# Fitting an antibody to the helices and strands of a CopY regulator

This site on a CopY family transcriptional regulator from Eubacteriales posed a mixed chemical problem. Its helices presented small, greasy side chains beside charged ones, while the neighboring strands offered arginine, lysine, tyrosine and exposed backbone. A binder had to cover the nonpolar surface without leaving buried polar groups short of partners.

Target sequence, possibly one domain of the protein: MGNNDNIKRLPDAELEIMKELWAAGEPLTRPQLEQRLARKSWTSTTLLALLARLESKGFVSRQKQGKGYLYAAAVTRQEYLPVESRSALGRMFGGSARNLVAALAETHALSDTDIDELAAYLEQLRRKG

Starting antibody Fv, with heavy and light variable domains: VH: QVQLQQSGAELVKPGASVKLSCKASGYTFTIFSMYWVKQRPGQGLEWIGEISPGNGETNFNEKFKSKATLTVDKSSSTAYMQLSSLTSEDSAVYYCTRGLLMDYWGQGTLVTVSA VL: DIQMTQSPASLSVSVGETVTITCRASENIYNALAWYQQKQGKSPQLLVYAADTLEDGVPSRFSGSGSGTQYSLKINSLQSEDFGSYYCQHYDEGSLTFGGGTKLEIK

In silico complex, binder last:
Amino acid sequence: MGNNDNIKRLPDAELEIMKELWAAGEPLTRPQLEQRLARKSWTSTTLLALLARLESKGFVSRQKQGKGYLYAAAVTRQEYLPVESRSALGRMFGGSARNLVAALAETHALSDTDIDELAAYLEQLRRKG
Amino acid sequence: QVQLQQSGAELVKPGASVKLSCKASGYTFTIFSMYWVKQRPGQGLEWIGEISPGNGETNFNEKFKSKATLTVDKSSSTAYMQLSSLTSEDSAVYYCTRGLLMDYWGQGTLVTVSA
Amino acid sequence: DIQMTQSPASLSVSVGETVTITCRASENIYNALAWYQQKQGKSPQLLVYAADTLEDGVPSRFSGSGSGTQYSLKINSLQSEDFGSYYCQHYDEGSLTFGGGTKLEIK
Repeated sequence: MGNNDNIKRLPDAELEIMKELWAAGEPLTRPQLEQRLARKSWTSTTLLALLARLESKGFVSRQKQGKGYLYAAAVTRQEYLPVESRSALGRMFGGSARNLVAALAETHALSDTDIDELAAYLEQLRRKG
Repeated sequence: QVQLQQSGAELVKPGASVKLSCKASGYTFTIFSMYWVKQRPGQGLEWIGEISPGNGETNFNEKFKSKATLTVDKSSSTAYMQLSSLTSEDSAVYYCTRGLLMDYWGQGTLVTVSA
Repeated sequence: DIQMTQSPASLSVSVGETVTITCRASENIYNALAWYQQKQGKSPQLLVYAADTLEDGVPSRFSGSGSGTQYSLKINSLQSEDFGSYYCQHYDEGSLTFGGGTKLEIK
């Protein structure tokens, strides 16, 4: 079993923090994170509690640097995406990838380029199988 | 599973130094800060300090700044605390624990300072 | 420096009773407070963080509450495994302070 089998889905609030850490691509201080998450209207203590929870789950590293602390993602976006994708597929689409794609098509969320890329990728998967 | 395995009990004389170890397993050592906590008999818990294993930076309770030295060895996933100039006031159980929430603790190391 | 004053220092109770332990901070700590349980001869274990959030695996008979300078841990319908010592702790990025502890004993 690989590390992906041990990665669990995050509650939405914690995932919002991880998205900002992944987008930054570098360690951030708590005030820098607060500013990037200003729309959430979280207090400093709320953000600290969420960061501490993410640390305990192994998603975030917390290191002292000078007078402050730096927070960095310890689980990459690529390591996490399969977990979120499987959860969404299972919960909202009954495990049916066809139903997910159909829903995207109904909302015109799939461009012709998207369709071509998906078709090519699916053909690649069939040849491996 | 996460485990913090501490070194065995120490019996030492006043004025000496002792170096305690805390070997981490079951997680990526450099992700979590390591905290050290003192507990004297009949007294509660006291935070000593923390060390960030990734860069070795430390932060101390002012009370312990001249008493304790914290280091890590990343290759063995082991944190160390050296206590210097020991007195009877240093007789206690010393714990290592990880992360700001201290979700996992070592089993403790008893240090007895006796003439 | 933030001081944490915990009360009572000890308490004798019977299985099945409801217990409340309190912790007072010297200034507003904005719910940055954790509770730990230490059974006799064992290491402490995290029960609650952020004043009211239960750690995974902690029985629901435990609850934390409070705000500002006043915080409480409540144990409903005490079980035999709940006897031991309890500590509150203020946590912050640069400092941590434990309360003095509450020893919970069998009456």

Every structure and binding outcome here was computed from a model of the interface, not measured. Residues are numbered sequentially along each chain, with the antibody's labeled heavy or light. Each step was made on the baseline, the best design up to that point.

## Step 1: heavy Y35Q and heavy T58I

Heavy Y35, in CDR-H1, hydrogen bonded to target R62, while heavy T58, in CDR-H2, only grazed target K64. Together, these mutations were predicted to strongly disfavor binding.

The variant had no reliable docked structure, and the baseline stayed. Glutamine may have been too short to replace the tyrosine's bond, though the mutation at heavy 58 could have contributed.

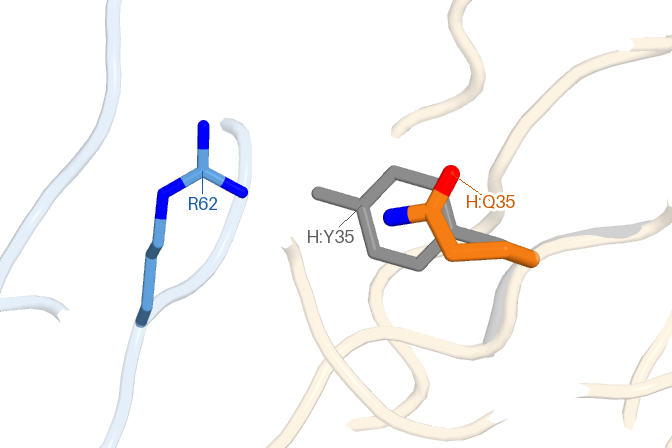
Heavy Y35Q overlaid on the earlier pose near target R62, with the old side chain gray, the new one orange and target residues blue. These views use one predicted model apiece and draw its polar contacts as dashes; only those that persist from model to model count as bonds in the text.

## Step 2: heavy L100H and heavy L101A

In CDR-H3, heavy L100 lay against target L48 and A52, and its backbone hydrogen bonded to target E55. Heavy L101 also rested on target A52. Against the baseline, the pair likely lost on predicted binding, by a wide margin.

The model could not place this variant with confidence. Making one leucine polar and shortening the other plausibly spoiled the fit to a nonpolar stretch of helix.

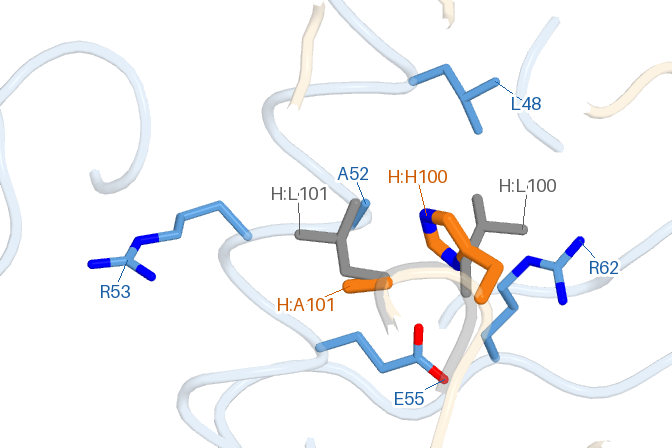
Heavy L100H and L101A overlaid on the earlier pose, with target L48, A52, R53, E55 and R62.

## Step 3: heavy R98Y

Heavy R98, at the base of CDR-H3, made only glancing contact with target S56. When tyrosine was introduced, predicted binding was greatly weakened.

No dependable pose emerged, and so faint a contact does not explain the loss. The arginine may have helped shape the loop.

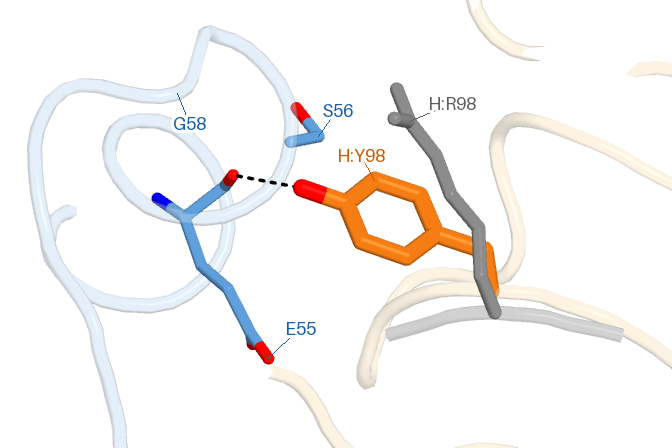
Heavy R98Y with target E55, S56 and G58.

## Step 4: heavy N59W and light D56T

Heavy N59, in CDR-H2, leaned on target K64 and hydrogen bonded to target Y69. Light D56, in CDR-L2, formed a salt bridge with target R53. Following these mutations, computed binding was sharply reduced.

The variant's placement was uncertain. Tryptophan may have crowded the strands, and threonine had no charge to offer the arginine; either could have been responsible.

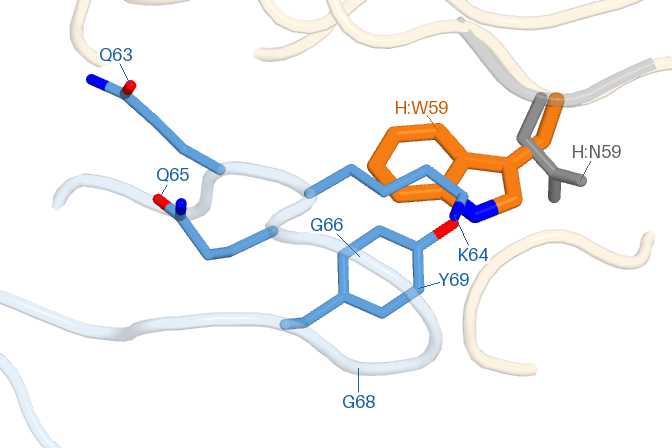
Heavy N59W overlaid on the earlier pose, with target Q63, K64, Q65 and Y69.

## Step 5: heavy S33V and heavy S52W

Both serines hydrogen bonded to target backbone: heavy S33, in CDR-H1, at R62, and heavy S52, in CDR-H2, at K64. Heavy S52 also nestled against target Q63. Here was the computational call: binding was far down.

The model settled on no convincing complex. Both hydroxyls were gone, and a tryptophan probably needed more room than the strand allowed, but the two effects were not separated.

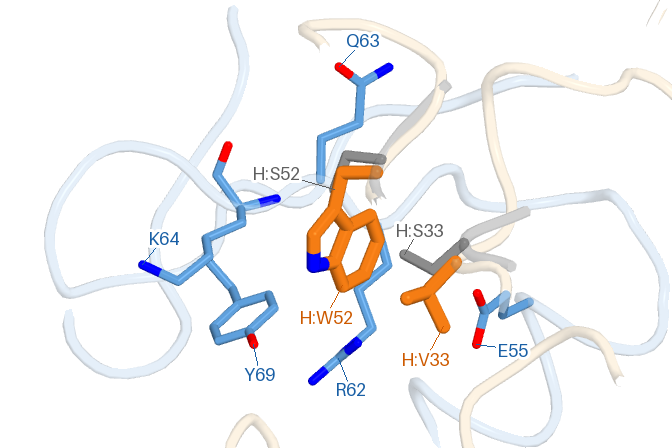
Heavy S52W and S33V overlaid on the earlier pose, with target E55, R62, Q63, K64 and Y69.

## Step 6: heavy L100P and light D56G

This step revisited heavy L100, which touched target L48, A52 and E55, and light D56, the partner of target R53. The combination was predicted to disfavor binding heavily.

Again there was no trustworthy pose. Proline constrains the backbone and might have distorted CDR-H3, while glycine removed a negative charge. The original baseline still stood.

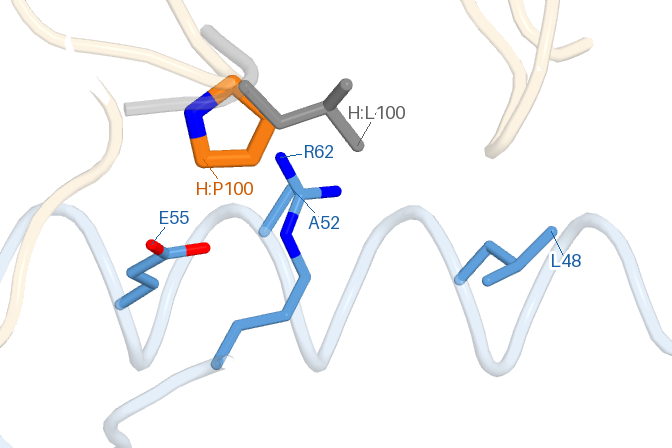
Heavy L100P with target L48, A52, E55 and R62.

## Step 7: light Y49F

Light Y49, a framework residue, both lay against target R53 and hydrogen bonded to it. Against the baseline, phenylalanine likely tied on predicted binding.

Light F49 kept the packing without the hydrogen bond, suggesting that the hydroxyl added little here. The mutation was not carried forward.

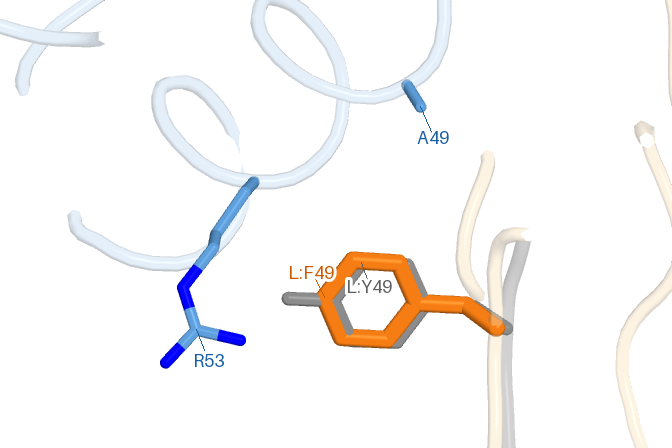
Light Y49F with target A49 and R53.

## Step 8: heavy D103G

Heavy D103, in CDR-H3, only brushed target S56. When glycine was introduced, predicted binding was improved, and this became the baseline.

The glycine made equally little contact, but other residues shifted. Heavy R98 gained a hydrogen bond to the backbone of target E55, heavy S33 another to target R62, and heavy E57 a salt bridge with target K64. Meanwhile, heavy I31 left target A74, heavy F32 left target S56, and heavy N59 lost its bond to target Y69. The benefit was probably indirect, perhaps from relaxing the loop or removing an acid not far from target E55.

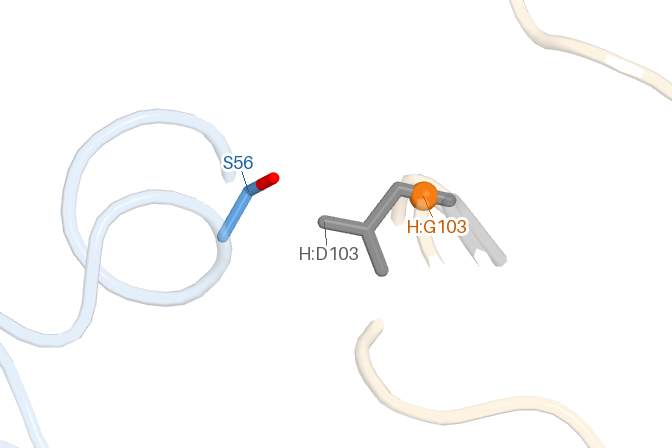
Heavy D103G with target S56.

## Step 9: heavy E50F and heavy T58Q

Heavy E50, in CDR-H2, formed a salt bridge with target R62 and both touched and hydrogen bonded to target Y69. Heavy T58 sat at the fringe of target K64. Following these mutations, modelled binding was drastically reduced.

No well-defined complex resulted. Phenylalanine could replace neither polar interaction, making it the likelier cause, although heavy T58 was never changed alone.

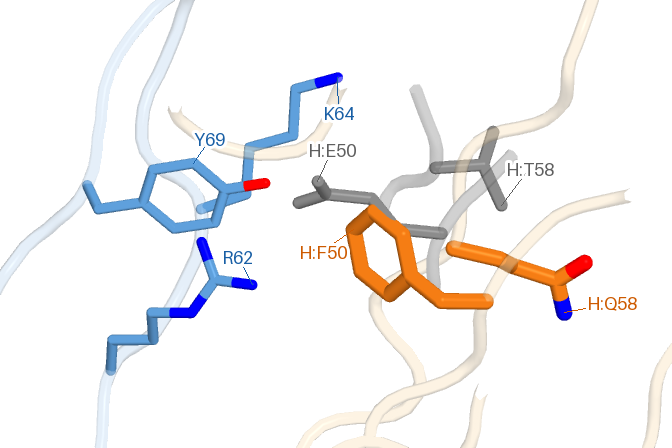
Heavy E50F and T58Q with target R62, K64 and Y69.

## Step 10: heavy S52I

Heavy S52, tucked against target Q63 and bonded to the backbone of target K64, was now mutated by itself. The computational call was that binding went steeply down.

The variant could not be docked reliably. Like the earlier tryptophan, isoleucine added bulk and removed the hydroxyl, suggesting that this position needed a small polar side chain.

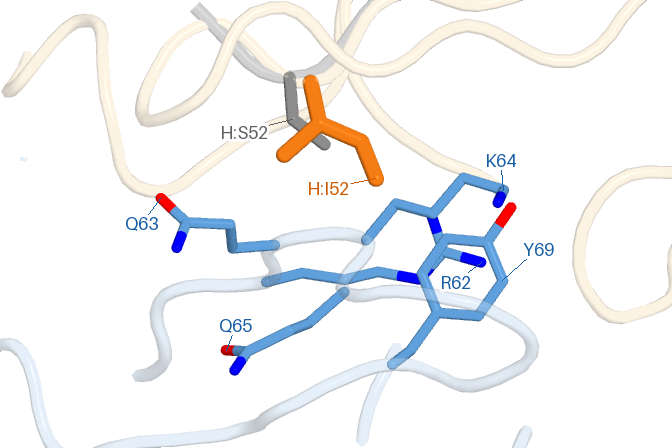
Heavy S52I overlaid on the earlier pose, with target R62, Q63, K64, Q65 and Y69.

## Step 11: heavy I31W and heavy S33N

In CDR-H1, heavy I31 rested on target S61 and shared a backbone-to-backbone hydrogen bond with target R62. Heavy S33 bonded to both the backbone and side chain of that arginine. These mutations were predicted to favor binding, and both joined the baseline.

Heavy W31 kept the old contacts and also reached target A74. Heavy N33 gave up the serine's bonds and only skimmed the nearby target residues. The broad tryptophan ring may have supplied the gain, but neither mutation was tested alone. The serine's bonds were apparently dispensable in this setting.

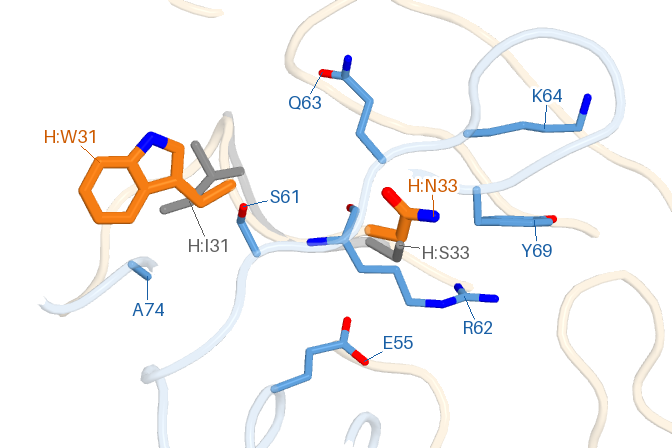
Heavy I31W and S33N with target E55, S61, R62, Q63, K64, Y69 and A74.

## Step 12: heavy N59E and heavy Y104S

Heavy N59 touched target K64 and had by now recovered its bond to target Y69. Heavy Y104, in CDR-H3, hydrogen bonded to the backbone of target S56. Against the baseline, the pair likely tied on predicted binding and was not kept.

Heavy E59 formed a salt bridge with target K64, but heavy E57 lost its own, so the lysine seemingly just changed partners. The bond to target Y69 disappeared, heavy S104 held no stable contact, and heavy W31 picked up target M1. Gains and losses may have canceled.

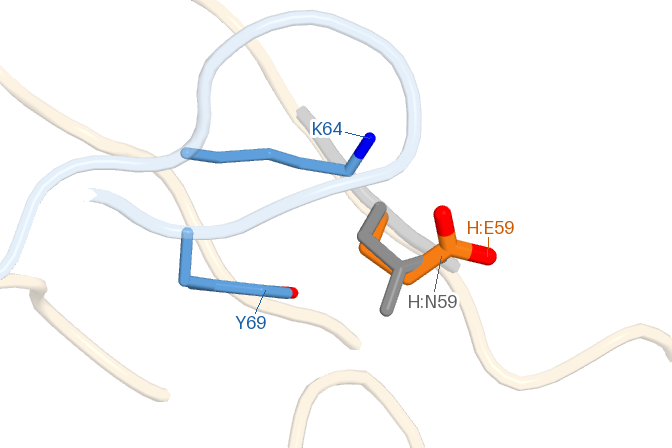
Heavy N59E with target K64 and Y69.

## Step 13: light A32L and light T53K

Light A32, in CDR-L1, hardly reached target T45, and light T53, in CDR-L2, had no lasting target contact. When both mutations were introduced, predicted binding was improved, giving a new baseline.

Light L32 settled against target T45, L48 and A49, while light K53 stayed out of steady contact. Heavy L100 let go of target L48, and heavy R98 and Y104 lost their bonds to target backbone. Leucine filling a nonpolar gap is the natural explanation, though an indirect contribution from the lysine cannot be excluded.

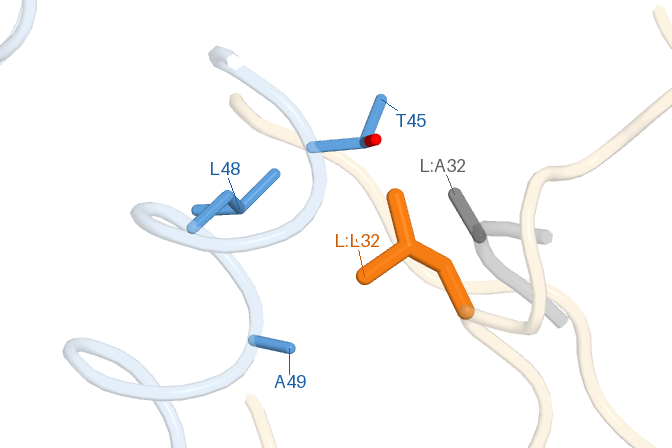
Light A32L with target T45, L48 and A49.

## Step 14: heavy L100Y and light D56E

Heavy L100 now lay against target R62, its backbone still bonded to target E55. Light D56 remained paired with target R53. Following these mutations, computed binding was greatly reduced, and the baseline stayed.

Heavy Y100 kept the leucine's contacts and added target L48 and A52. However, light E56 scarcely met target R53, and heavy E57 lost its salt bridge with target K64. The extra packing may have nudged the antibody out of position, or the longer acid may have fitted poorly.

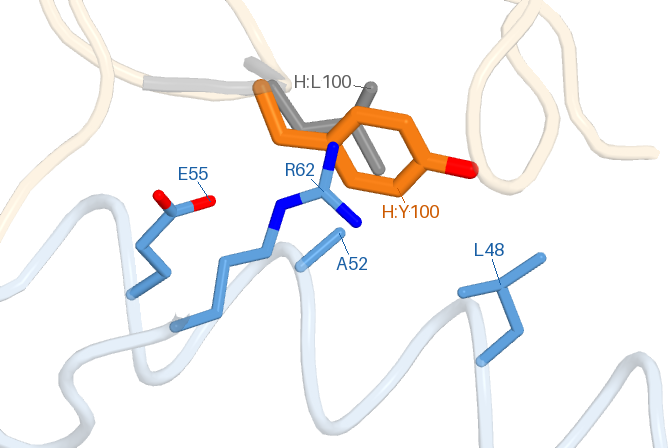
Heavy L100Y with target L48, A52, E55 and R62.

## The final design

The best design came from step 13 and carried heavy I31W, S33N and D103G with light A32L and T53K. It was predicted to bind far better than the start, with a confidently modelled interface.

Final sequence: VH: QVQLQQSGAELVKPGASVKLSCKASGYTFTWFNMYWVKQRPGQGLEWIGEISPGNGETNFNEKFKSKATLTVDKSSSTAYMQLSSLTSEDSAVYYCTRGLLMGYWGQGTLVTVSA VL: DIQMTQSPASLSVSVGETVTITCRASENIYNLLAWYQQKQGKSPQLLVYAADKLEDGVPSRFSGSGSGTQYSLKINSLQSEDFGSYYCQHYDEGSLTFGGGTKLEIK

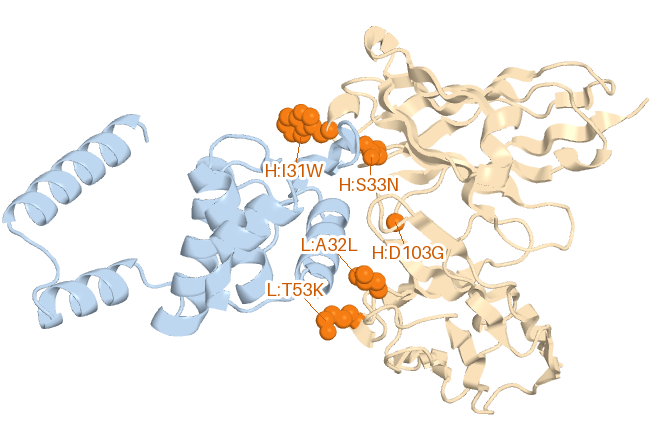
The final complex, with the target pale blue, the binder pale orange and side chains that differ from the start as orange spheres.

## What this target wants from a binder

Along the strands, the predictions favored a precise polar fit: heavy Y35 and E50 at target R62, a small hydroxyl at heavy 52 for the backbone of target K64, and an acid at heavy 57 for that lysine's side chain. Light E93 paired with target R30 and Y71 in the final model, but was never varied.

On the helices, they favored leucines at heavy 100 and 101 and light 32, with an aromatic ring at light 49 and acids at light 55 and 56 around target R53. Added bulk appeared welcome at light 32 and heavy 31, although both arrived with a second mutation. Glycine at heavy 103 was the only gain isolated by a single mutation.

The clearest things to avoid were a bulky nonpolar residue at heavy 52 and tyrosine in place of heavy R98. Replacing heavy Y35, E50 or L100 or light D56, or putting tryptophan at heavy 59, also accompanied large predicted losses, though always in pairs that left the blame uncertain.